Scientist: The target is a LytTR family DNA-binding domain-containing protein from Flavobacteriales: MARIYAVTLIPAKDDNIIMRGENKLDILKIRKDDLICVSNSQNYVEIFFIDGSELKTKLIRSTLKKIQNDFDFLVQVHRSHLINPSHFKAWKNQDTISLTQIELPVSKNYREYLLTL

The starting nanobody, numbered sequentially along its chain, is: QVQLVESGGGLVQAGGSLRLSCAASGRTFSVHAMGWFRQAQGKEREFVATIRWSGGSTYYTNSVKGRFTISRDDATNTVYLQMNSLKPEDTAIYYCAASLVRAGVIAISEQLYDYWGQGTQVTVSS

A model of the two together, with the target as the first chain:
Amino acid sequence: MARIYAVTLIPAKDDNIIMRGENKLDILKIRKDDLICVSNSQNYVEIFFIDGSELKTKLIRSTLKKIQNDFDFLVQVHRSHLINPSHFKAWKNQDTISLTQIELPVSKNYREYLLTL
Amino acid sequence: QVQLVESGGGLVQAGGSLRLSCAASGRTFSVHAMGWFRQAQGKEREFVATIRWSGGSTYYTNSVKGRFTISRDDATNTVYLQMNSLKPEDTAIYYCAASLVRAGVIAISEQLYDYWGQGTQVTVSS
């Protein structure tokens, strides 16, 4: 009874997202809430996500601009980083934030908006 | 495909200094960050410091900030941890780790490191 109430009163989100890159095999299907952040490295983005209980990464050929256009819930905090706000935990200092298992620098151009979250 | 060998551990009195070294070999061109973790007896392994290979950005856990310095020598693929003002609570096995993560995140989680050394013991006596 208690187990059923805890699980069924908070149904799992069915917001699966499909993140695609330029290559045919650049496909990642995950739950929206499992996406932590997306970070740029040259011609690739690196996607940080939870799979089960583990932190994993996937590299796909894309840009932050395309990713943000496709997934407008992502918030830019740095020229190289988009975050899922649901994984934001705390400011570590004026220039650094903490997410689930990851810390990121925050550019001053983005700091003011992020402070309103 | 990357091998990491730590050295420089030992016994030191409180207030003293040690310098740890970690030499990387193998497919080192794929390494984008290197870091140090430590594990005290009976405790979980914890993040100490990390350095990005490109740009050389460094990050430290709060308890070592100002006392420890991570640095690297690109020519020898070696990372160093200079430990000053050592305290008994710094006693631990120190592990070197290497990350293939390309992005400039601050890799504080063990799960972001793909290769690990065998560890070197640091013991700080009072």
């Amino acid at each position: 009874m208690a187990r059923i109430y805890a699980v069924t009163l908070i149904p799992a989100k069915d917001d699966n997202i499909i993140m695609r890159g330029e290559n045919k095999l650049d496909i990642l299907k995950i739950r929206k809430d499992d996406l932590i952040c997306v970070s740029n490295s040259q011609n690739y983005v690196e996607i940080f996500f939870i799979d089960g209980s583990e932190l994993k990464t996937k590299l796909i050929r894309s840009t932050l601009k395309k990713i943000q256009n496709d997934f407008d819930f992502l918030v830019q905090v740095h020229r190289s980083h988009l975050i899922n706000p649901s994984h934001f935990k705390a400011w570590k200092n004026q220039d650094t934030i903490s997410l689930t298992q990851i810390e990121l620098p925050v550019s001053k151009n983005y700091r003011e908006y992020l402070l309103t979250l | 495909q990357v091998q990491l060998v730590e050295s420089g551990g030992g016994l030191v009195q409180a207030g003293g200094s040690l310098r740890l070294s970690c030499a990387a070999s193998g497919r080192t061109f794929s390494v984008h960050a290197m870091g140090w973790f430590r594990q005290a007896q009976g405790k979980e392994r914890e993040f100490v410091a990390t350095i990005r290979w490109s740009g050389g950005s460094t990050y430290y856990t709060n308890s070592v900030k100002g006392r420890f310095t991570i640095s690297r020598d690109d020519a020898t693929n070696t990372v160093y941890l200079q430990m000053n003002s050592l305290k008994p609570e710094d006693t631990a096995i120190y592990y070197c780790a290497a990350s293939l993560v390309r992005a400039g995140v601050i890799a504080i989680s063990e799960q972001l490191y793909d290769y690990w050394g065998q560890g070197t013991q640091v013991t700080v006596s009072s």

How does it sit?

Colleague: Its CDR3 loop lies against the target's strands, covering a hydrophobic surface around target Phe48 and making hydrogen bonds with target Glu46, Leu55, Gln101 and Glu103. The structures, and each verdict on whether a swap helps or harms binding, are computed rather than measured.

Scientist: What does Ala107→Leu do in CDR3?

Colleague: It ranks higher and becomes the working design. Neither side chain steadily touches the target. Binder Ala103 gains packing against target Glu46, so the benefit may be indirect.

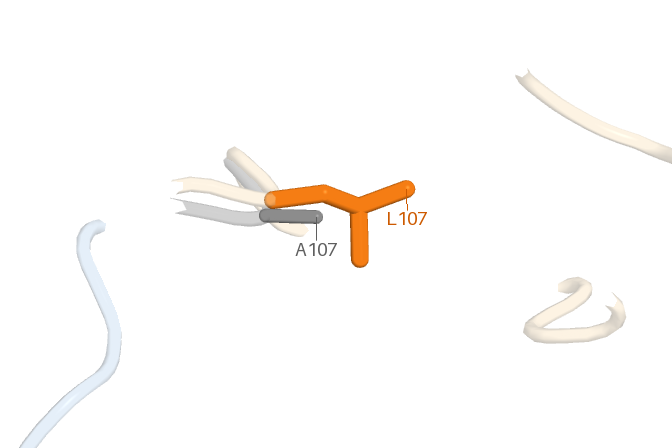
Ala107→Leu, with the old side chain gray and the new orange; target residues, blue in close-ups, are too distant to appear here. Only one of the repeated predictions is pictured each time, with dashes for its possible hydrogen bonds; the text counts only contacts that most of the models share.

Scientist: And Val101→Ser, in the same loop?

Colleague: Predicted affinity falls sharply, so valine stays. It rests against target Glu46 and Phe48, and the smaller, polar serine may give up that packing, though the mutant cannot be placed reliably.

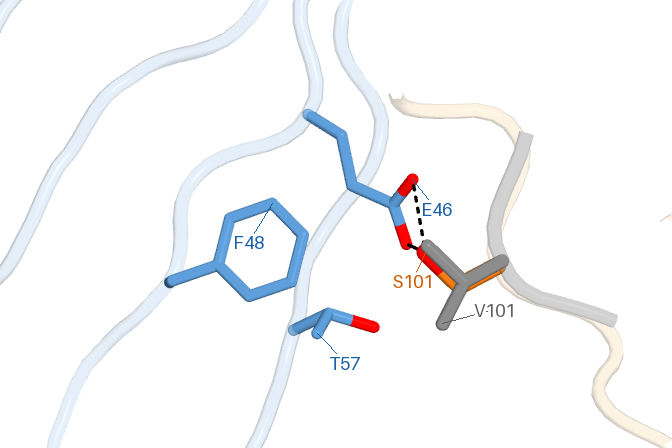
Val101→Ser beside target Glu46, Phe48 and Thr57.

Scientist: What about His32→Asn/Val101→Ser/Asp114→Asn?

Colleague: Together they are predicted to boost binding, and all three are kept. Binder Ser101 trades valine's packing for a hydrogen bond to target Glu46. Binder Arg102 gains one to target Gln42, while binder Ala103 loses contact with target Phe48. Positions 32 in CDR1 and 114 in CDR3 have no steady contact before or after. Serine's effect evidently depends on one or both companion swaps, but the contacts don't show why.

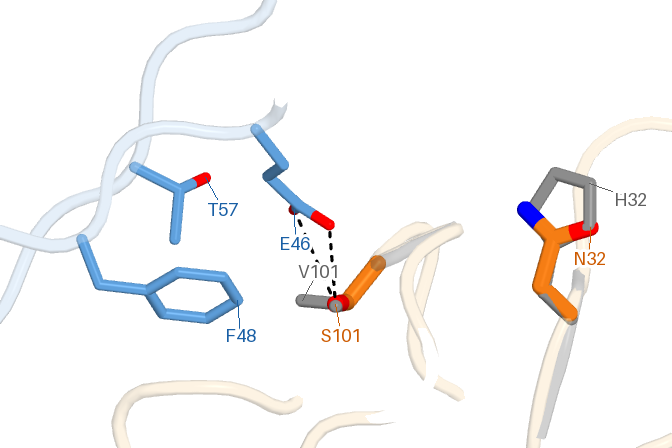
Val101→Ser and His32→Asn, with target Glu46, Phe48 and Thr57.

Scientist: How does Ile106→Arg/Ile108→Asn fare?

Colleague: It ranks far lower. In the working design, binder Ile106 pairs backbone to backbone with target Glu103 and lies along target Glu103, Leu104 and Pro105, while binder Ile108 covers target Gln101, Ile102 and Glu103. Polar replacements probably suit this packing poorly, but the mutant's pose is uncertain and neither swap can be singled out.

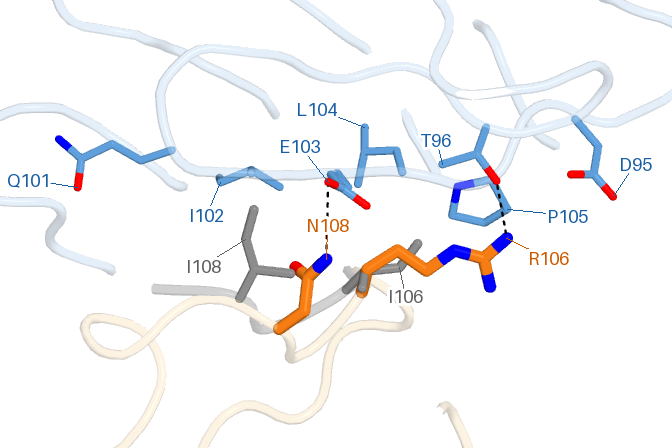
Ile106→Arg/Ile108→Asn along target Gln101 to Pro105.

Scientist: Further along CDR3, what of Gln111→Leu?

Colleague: The modelled interaction gets much weaker, with no dependable pose. Glutamine both leans on target Leu55 and hydrogen-bonds to its backbone. Leucine's side chain cannot make that bond, which may explain the loss.

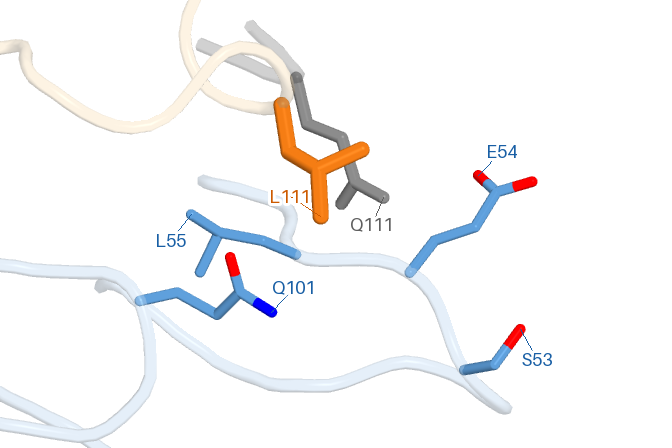
Gln111→Leu near target Ser53, Glu54 and Leu55.

Scientist: And next door, Leu112→Phe?

Colleague: That is predicted to diminish binding greatly. Leucine nestles against target Phe48 and Leu55, whereas the mutant finds no clear placement. Phenylalanine is hydrophobic too, so its bulk or shape is the likely problem.

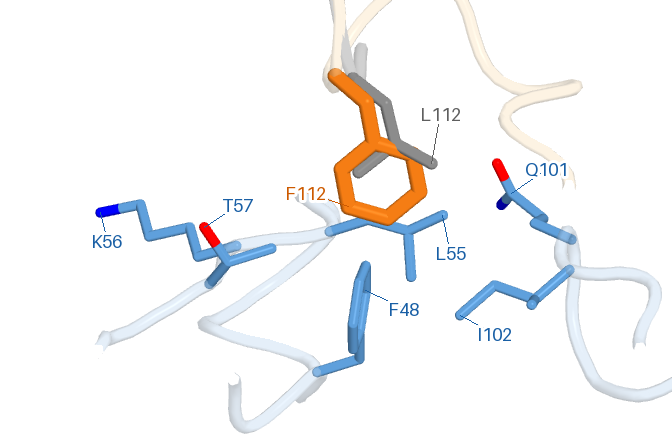
Leu112→Phe with target Phe48, Leu55 and Ile102.

Scientist: What happens with Arg102→Ser/Leu112→Arg?

Colleague: Predicted affinity falls steeply, and the binding geometry is unresolved. Binder Arg102 normally hydrogen-bonds to target Ser41 and Gln42, lies against target Leu59, and bonds through its backbone to target Glu46. Serine lacks that reach, while the new arginine brings charge to the hydrophobic patch at target Phe48 and Leu55. Either could be responsible.

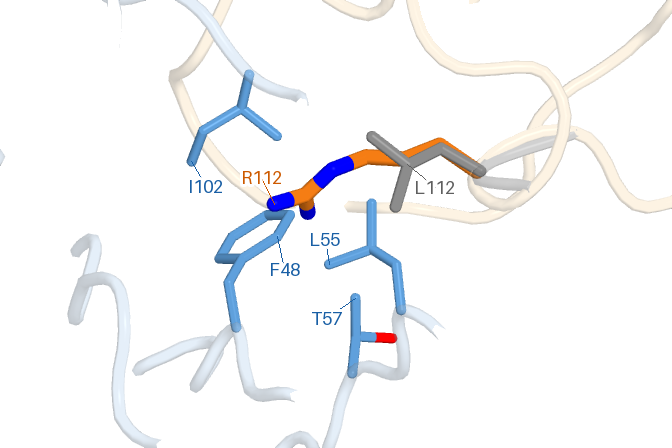
Leu112→Arg, laid onto the earlier design's pose, near target Phe48 and Leu55.

Scientist: How about Ile108→Val/Gln111→Phe?

Colleague: It ranks much lower, without a trustworthy pose. Valine shortens the side chain covering target Gln101 to Glu103, and phenylalanine cannot reproduce glutamine's hydrogen bond to target Leu55. That echoes Gln111→Leu, although the two effects cannot be separated here.

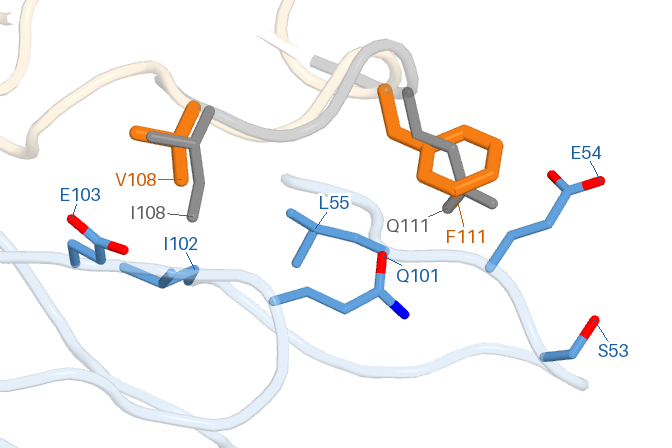
Ile108→Val/Gln111→Phe with target Leu55 and Gln101 to Glu103.

Scientist: And Arg102→Pro/Gly104→Ser/Val105→Ile?

Colleague: The modelled interaction gets far weaker, and no convincing arrangement emerges. Proline lacks both arginine's polar side chain and a backbone amide hydrogen. Serine adds bulk where binder Gly104 only grazes target His81 and Pro105. Isoleucine enlarges binder Val105, which sits against target Phe48, Ile102 and Leu104. Any of these could disturb the fit.

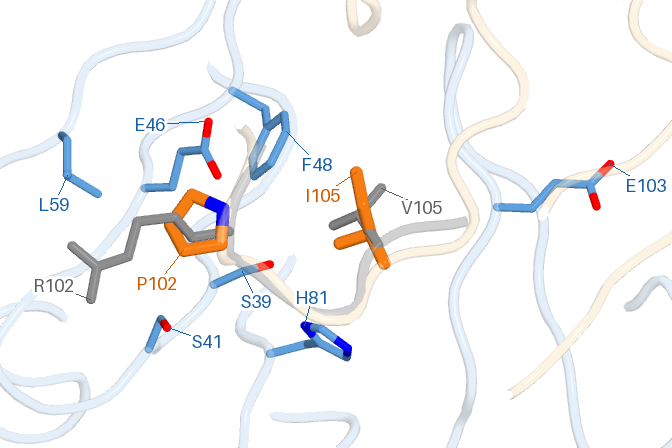
Arg102→Pro and Val105→Ile near target Ser41, Glu46, Phe48 and Leu59.

Scientist: What does Phe29→Ser/Trp53→Leu do, in CDR1 and CDR2?

Colleague: Predicted affinity rises, and both swaps join the working design. Two aromatic side chains become smaller, but neither position holds a steady contact before or after, so the interface offers no explanation.

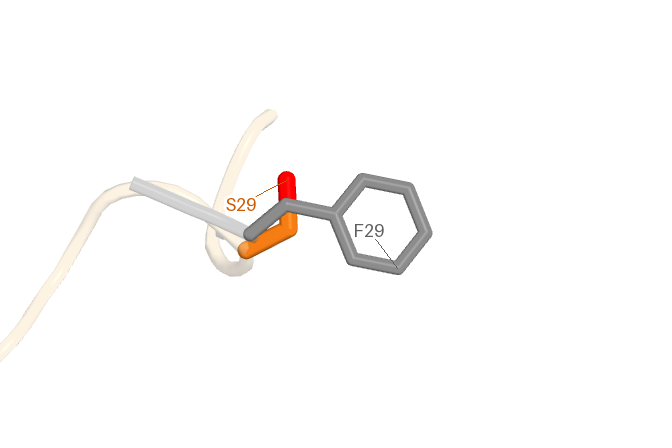
Phe29→Ser, with no target residue near enough to draw.

Scientist: And Tyr59→Asn in CDR2?

Colleague: This mutant ranks higher and is carried forward. Tyrosine packs against and hydrogen-bonds to target Glu103, and asparagine does neither. However, the neighbouring framework residue, binder Tyr60, gains a backbone hydrogen bond to target Lys92. The smaller side chain may let this region settle more favorably.

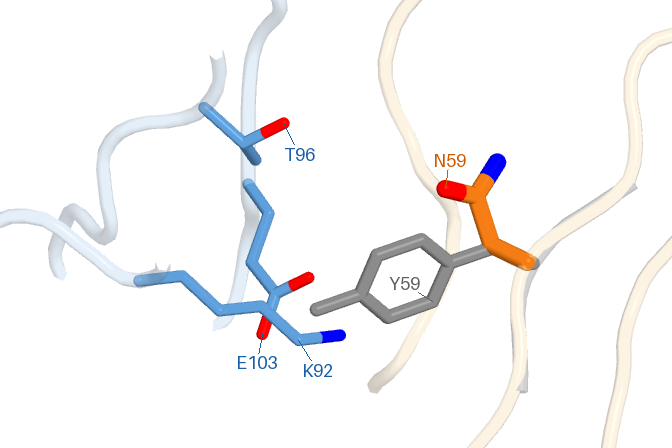
Tyr59→Asn with target Lys92, Thr96 and Glu103.

Scientist: Back in CDR3, what about Ala103→Leu?

Colleague: It is predicted to diminish binding severely. Alanine tucks against target Ser39 and Glu46, its backbone bonding to the latter. The mutant's placement is uncertain, but there is probably too little room for leucine.

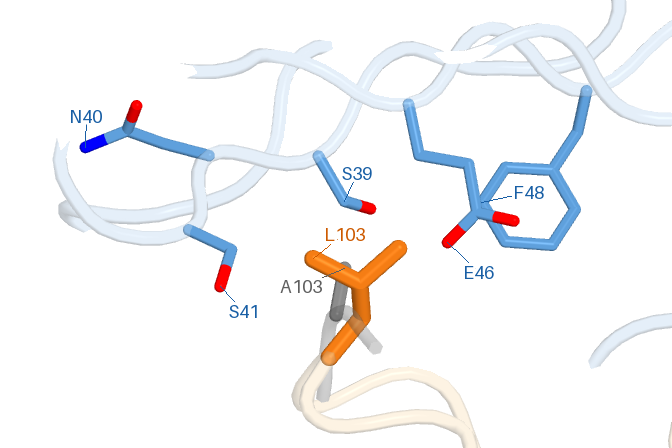
Ala103→Leu beside target Ser39, Glu46 and Phe48.

Scientist: How does Ser101→Gly/Val105→Thr compare?

Colleague: It ranks far lower, with no reliable pose. Glycine removes the hydroxyl available to target Glu46 and may loosen the loop. Threonine keeps valine's shape but brings a hydroxyl to hydrophobic target Phe48, Ile102 and Leu104. Both are plausible costs.

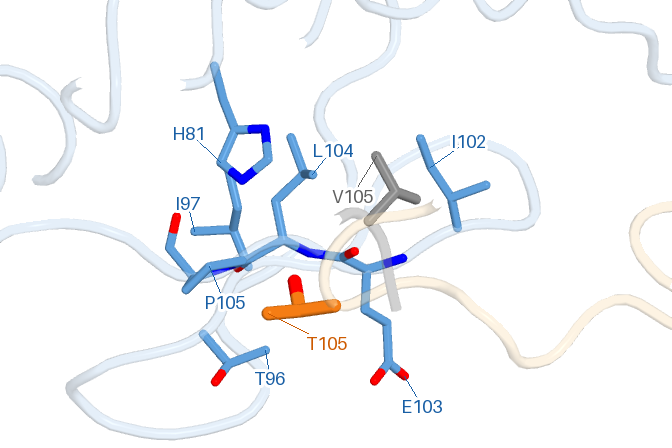
Val105→Thr, laid onto the earlier design's pose, near target Ile102 and Leu104.

Scientist: And Arg102→Asn/Ile106→His?

Colleague: Predicted affinity falls a long way. Asparagine merely brushes target Ser41, Gln42 and Glu46, where arginine makes hydrogen bonds. Histidine keeps the backbone pairing with target Glu103 and adds another bond to it, but loses target Pro105. Binder Tyr60, Ala103 and Ile108 also lose their respective contacts with target Lys92, Ser39 and Gln101. The extra bond, and renewed packing of binder Ala103 on target Phe48, apparently cannot compensate.

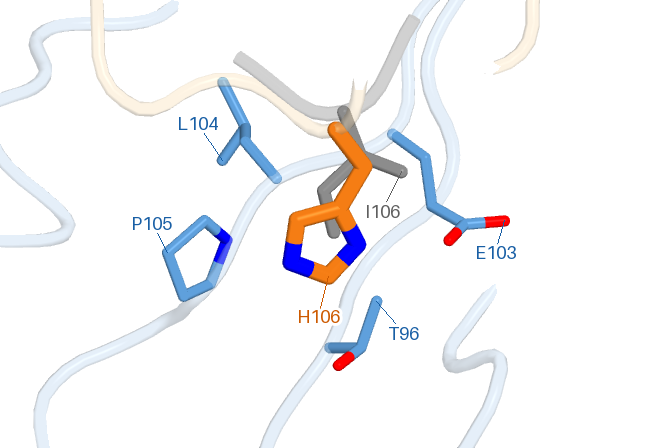
Ile106→His with target Glu103, Leu104 and Pro105.

Scientist: What about Val105→Phe?

Colleague: The modelled interaction gets much weaker, leaving the pose in doubt. The space that valine fills between target Phe48, Ile102 and Leu104 is probably too tight for an aromatic ring.

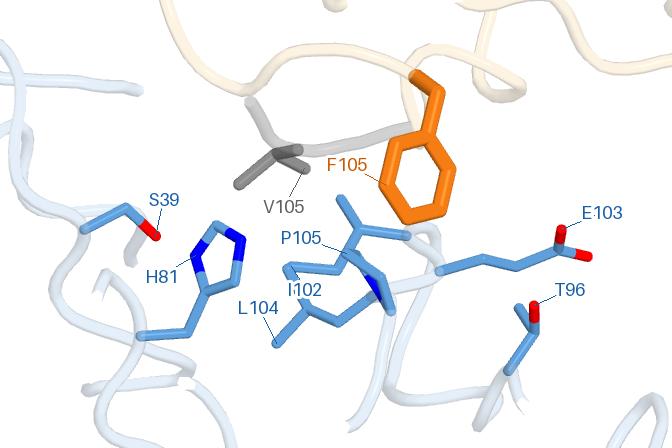
Val105→Phe, laid onto the earlier design's pose, near target His81, Ile102 and Leu104.

Scientist: Which design comes out best overall?

Colleague: The one carrying Phe29→Ser/His32→Asn/Trp53→Leu/Tyr59→Asn/Val101→Ser/Ala107→Leu/Asp114→Asn. It ranks far higher than the start, and its interface is confidently predicted. Its sequence is: QVQLVESGGGLVQAGGSLRLSCAASGRTSSVNAMGWFRQAQGKEREFVATIRLSGGSTNYTNSVKGRFTISRDDATNTVYLQMNSLKPEDTAIYYCAASLSRAGVILISEQLYNYWGQGTQVTVSS

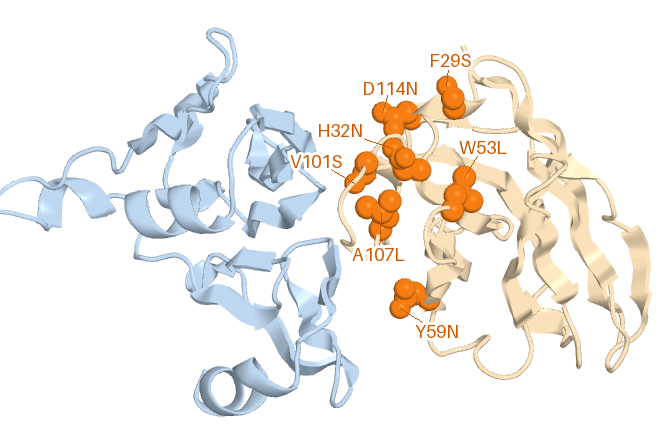
The final complex, with the target pale blue, the binder pale orange and side chains that differ from the start as orange spheres.

Scientist: So what does this target want from a binder?

Colleague: The predictions favor a CDR3 whose backbone bonds to target Glu46 and Glu103, with closely fitted aliphatic side chains: small Ala103, Val105 and Leu112 around target Phe48, and Ile106 and Ile108 along target Gln101 to Pro105.

They also favor polar partners around that core: binder Arg102 for target Ser41 and Gln42, binder Ser109 for target Gln101, and binder Gln111 for the backbone of target Leu55. Binder Ser101 bonds to target Glu46, but is favored only with its companion swaps. Outside CDR3, binder Asn59 is preferred to tyrosine, perhaps because it lets binder Tyr60 reach target Lys92.

On the binder, the predictions argue against extra bulk at 103, 105 or 112 and a hydrophobic replacement at 111. Less certainly, since those swaps come in combinations, they discourage replacing Arg102 or making the aliphatic core polar.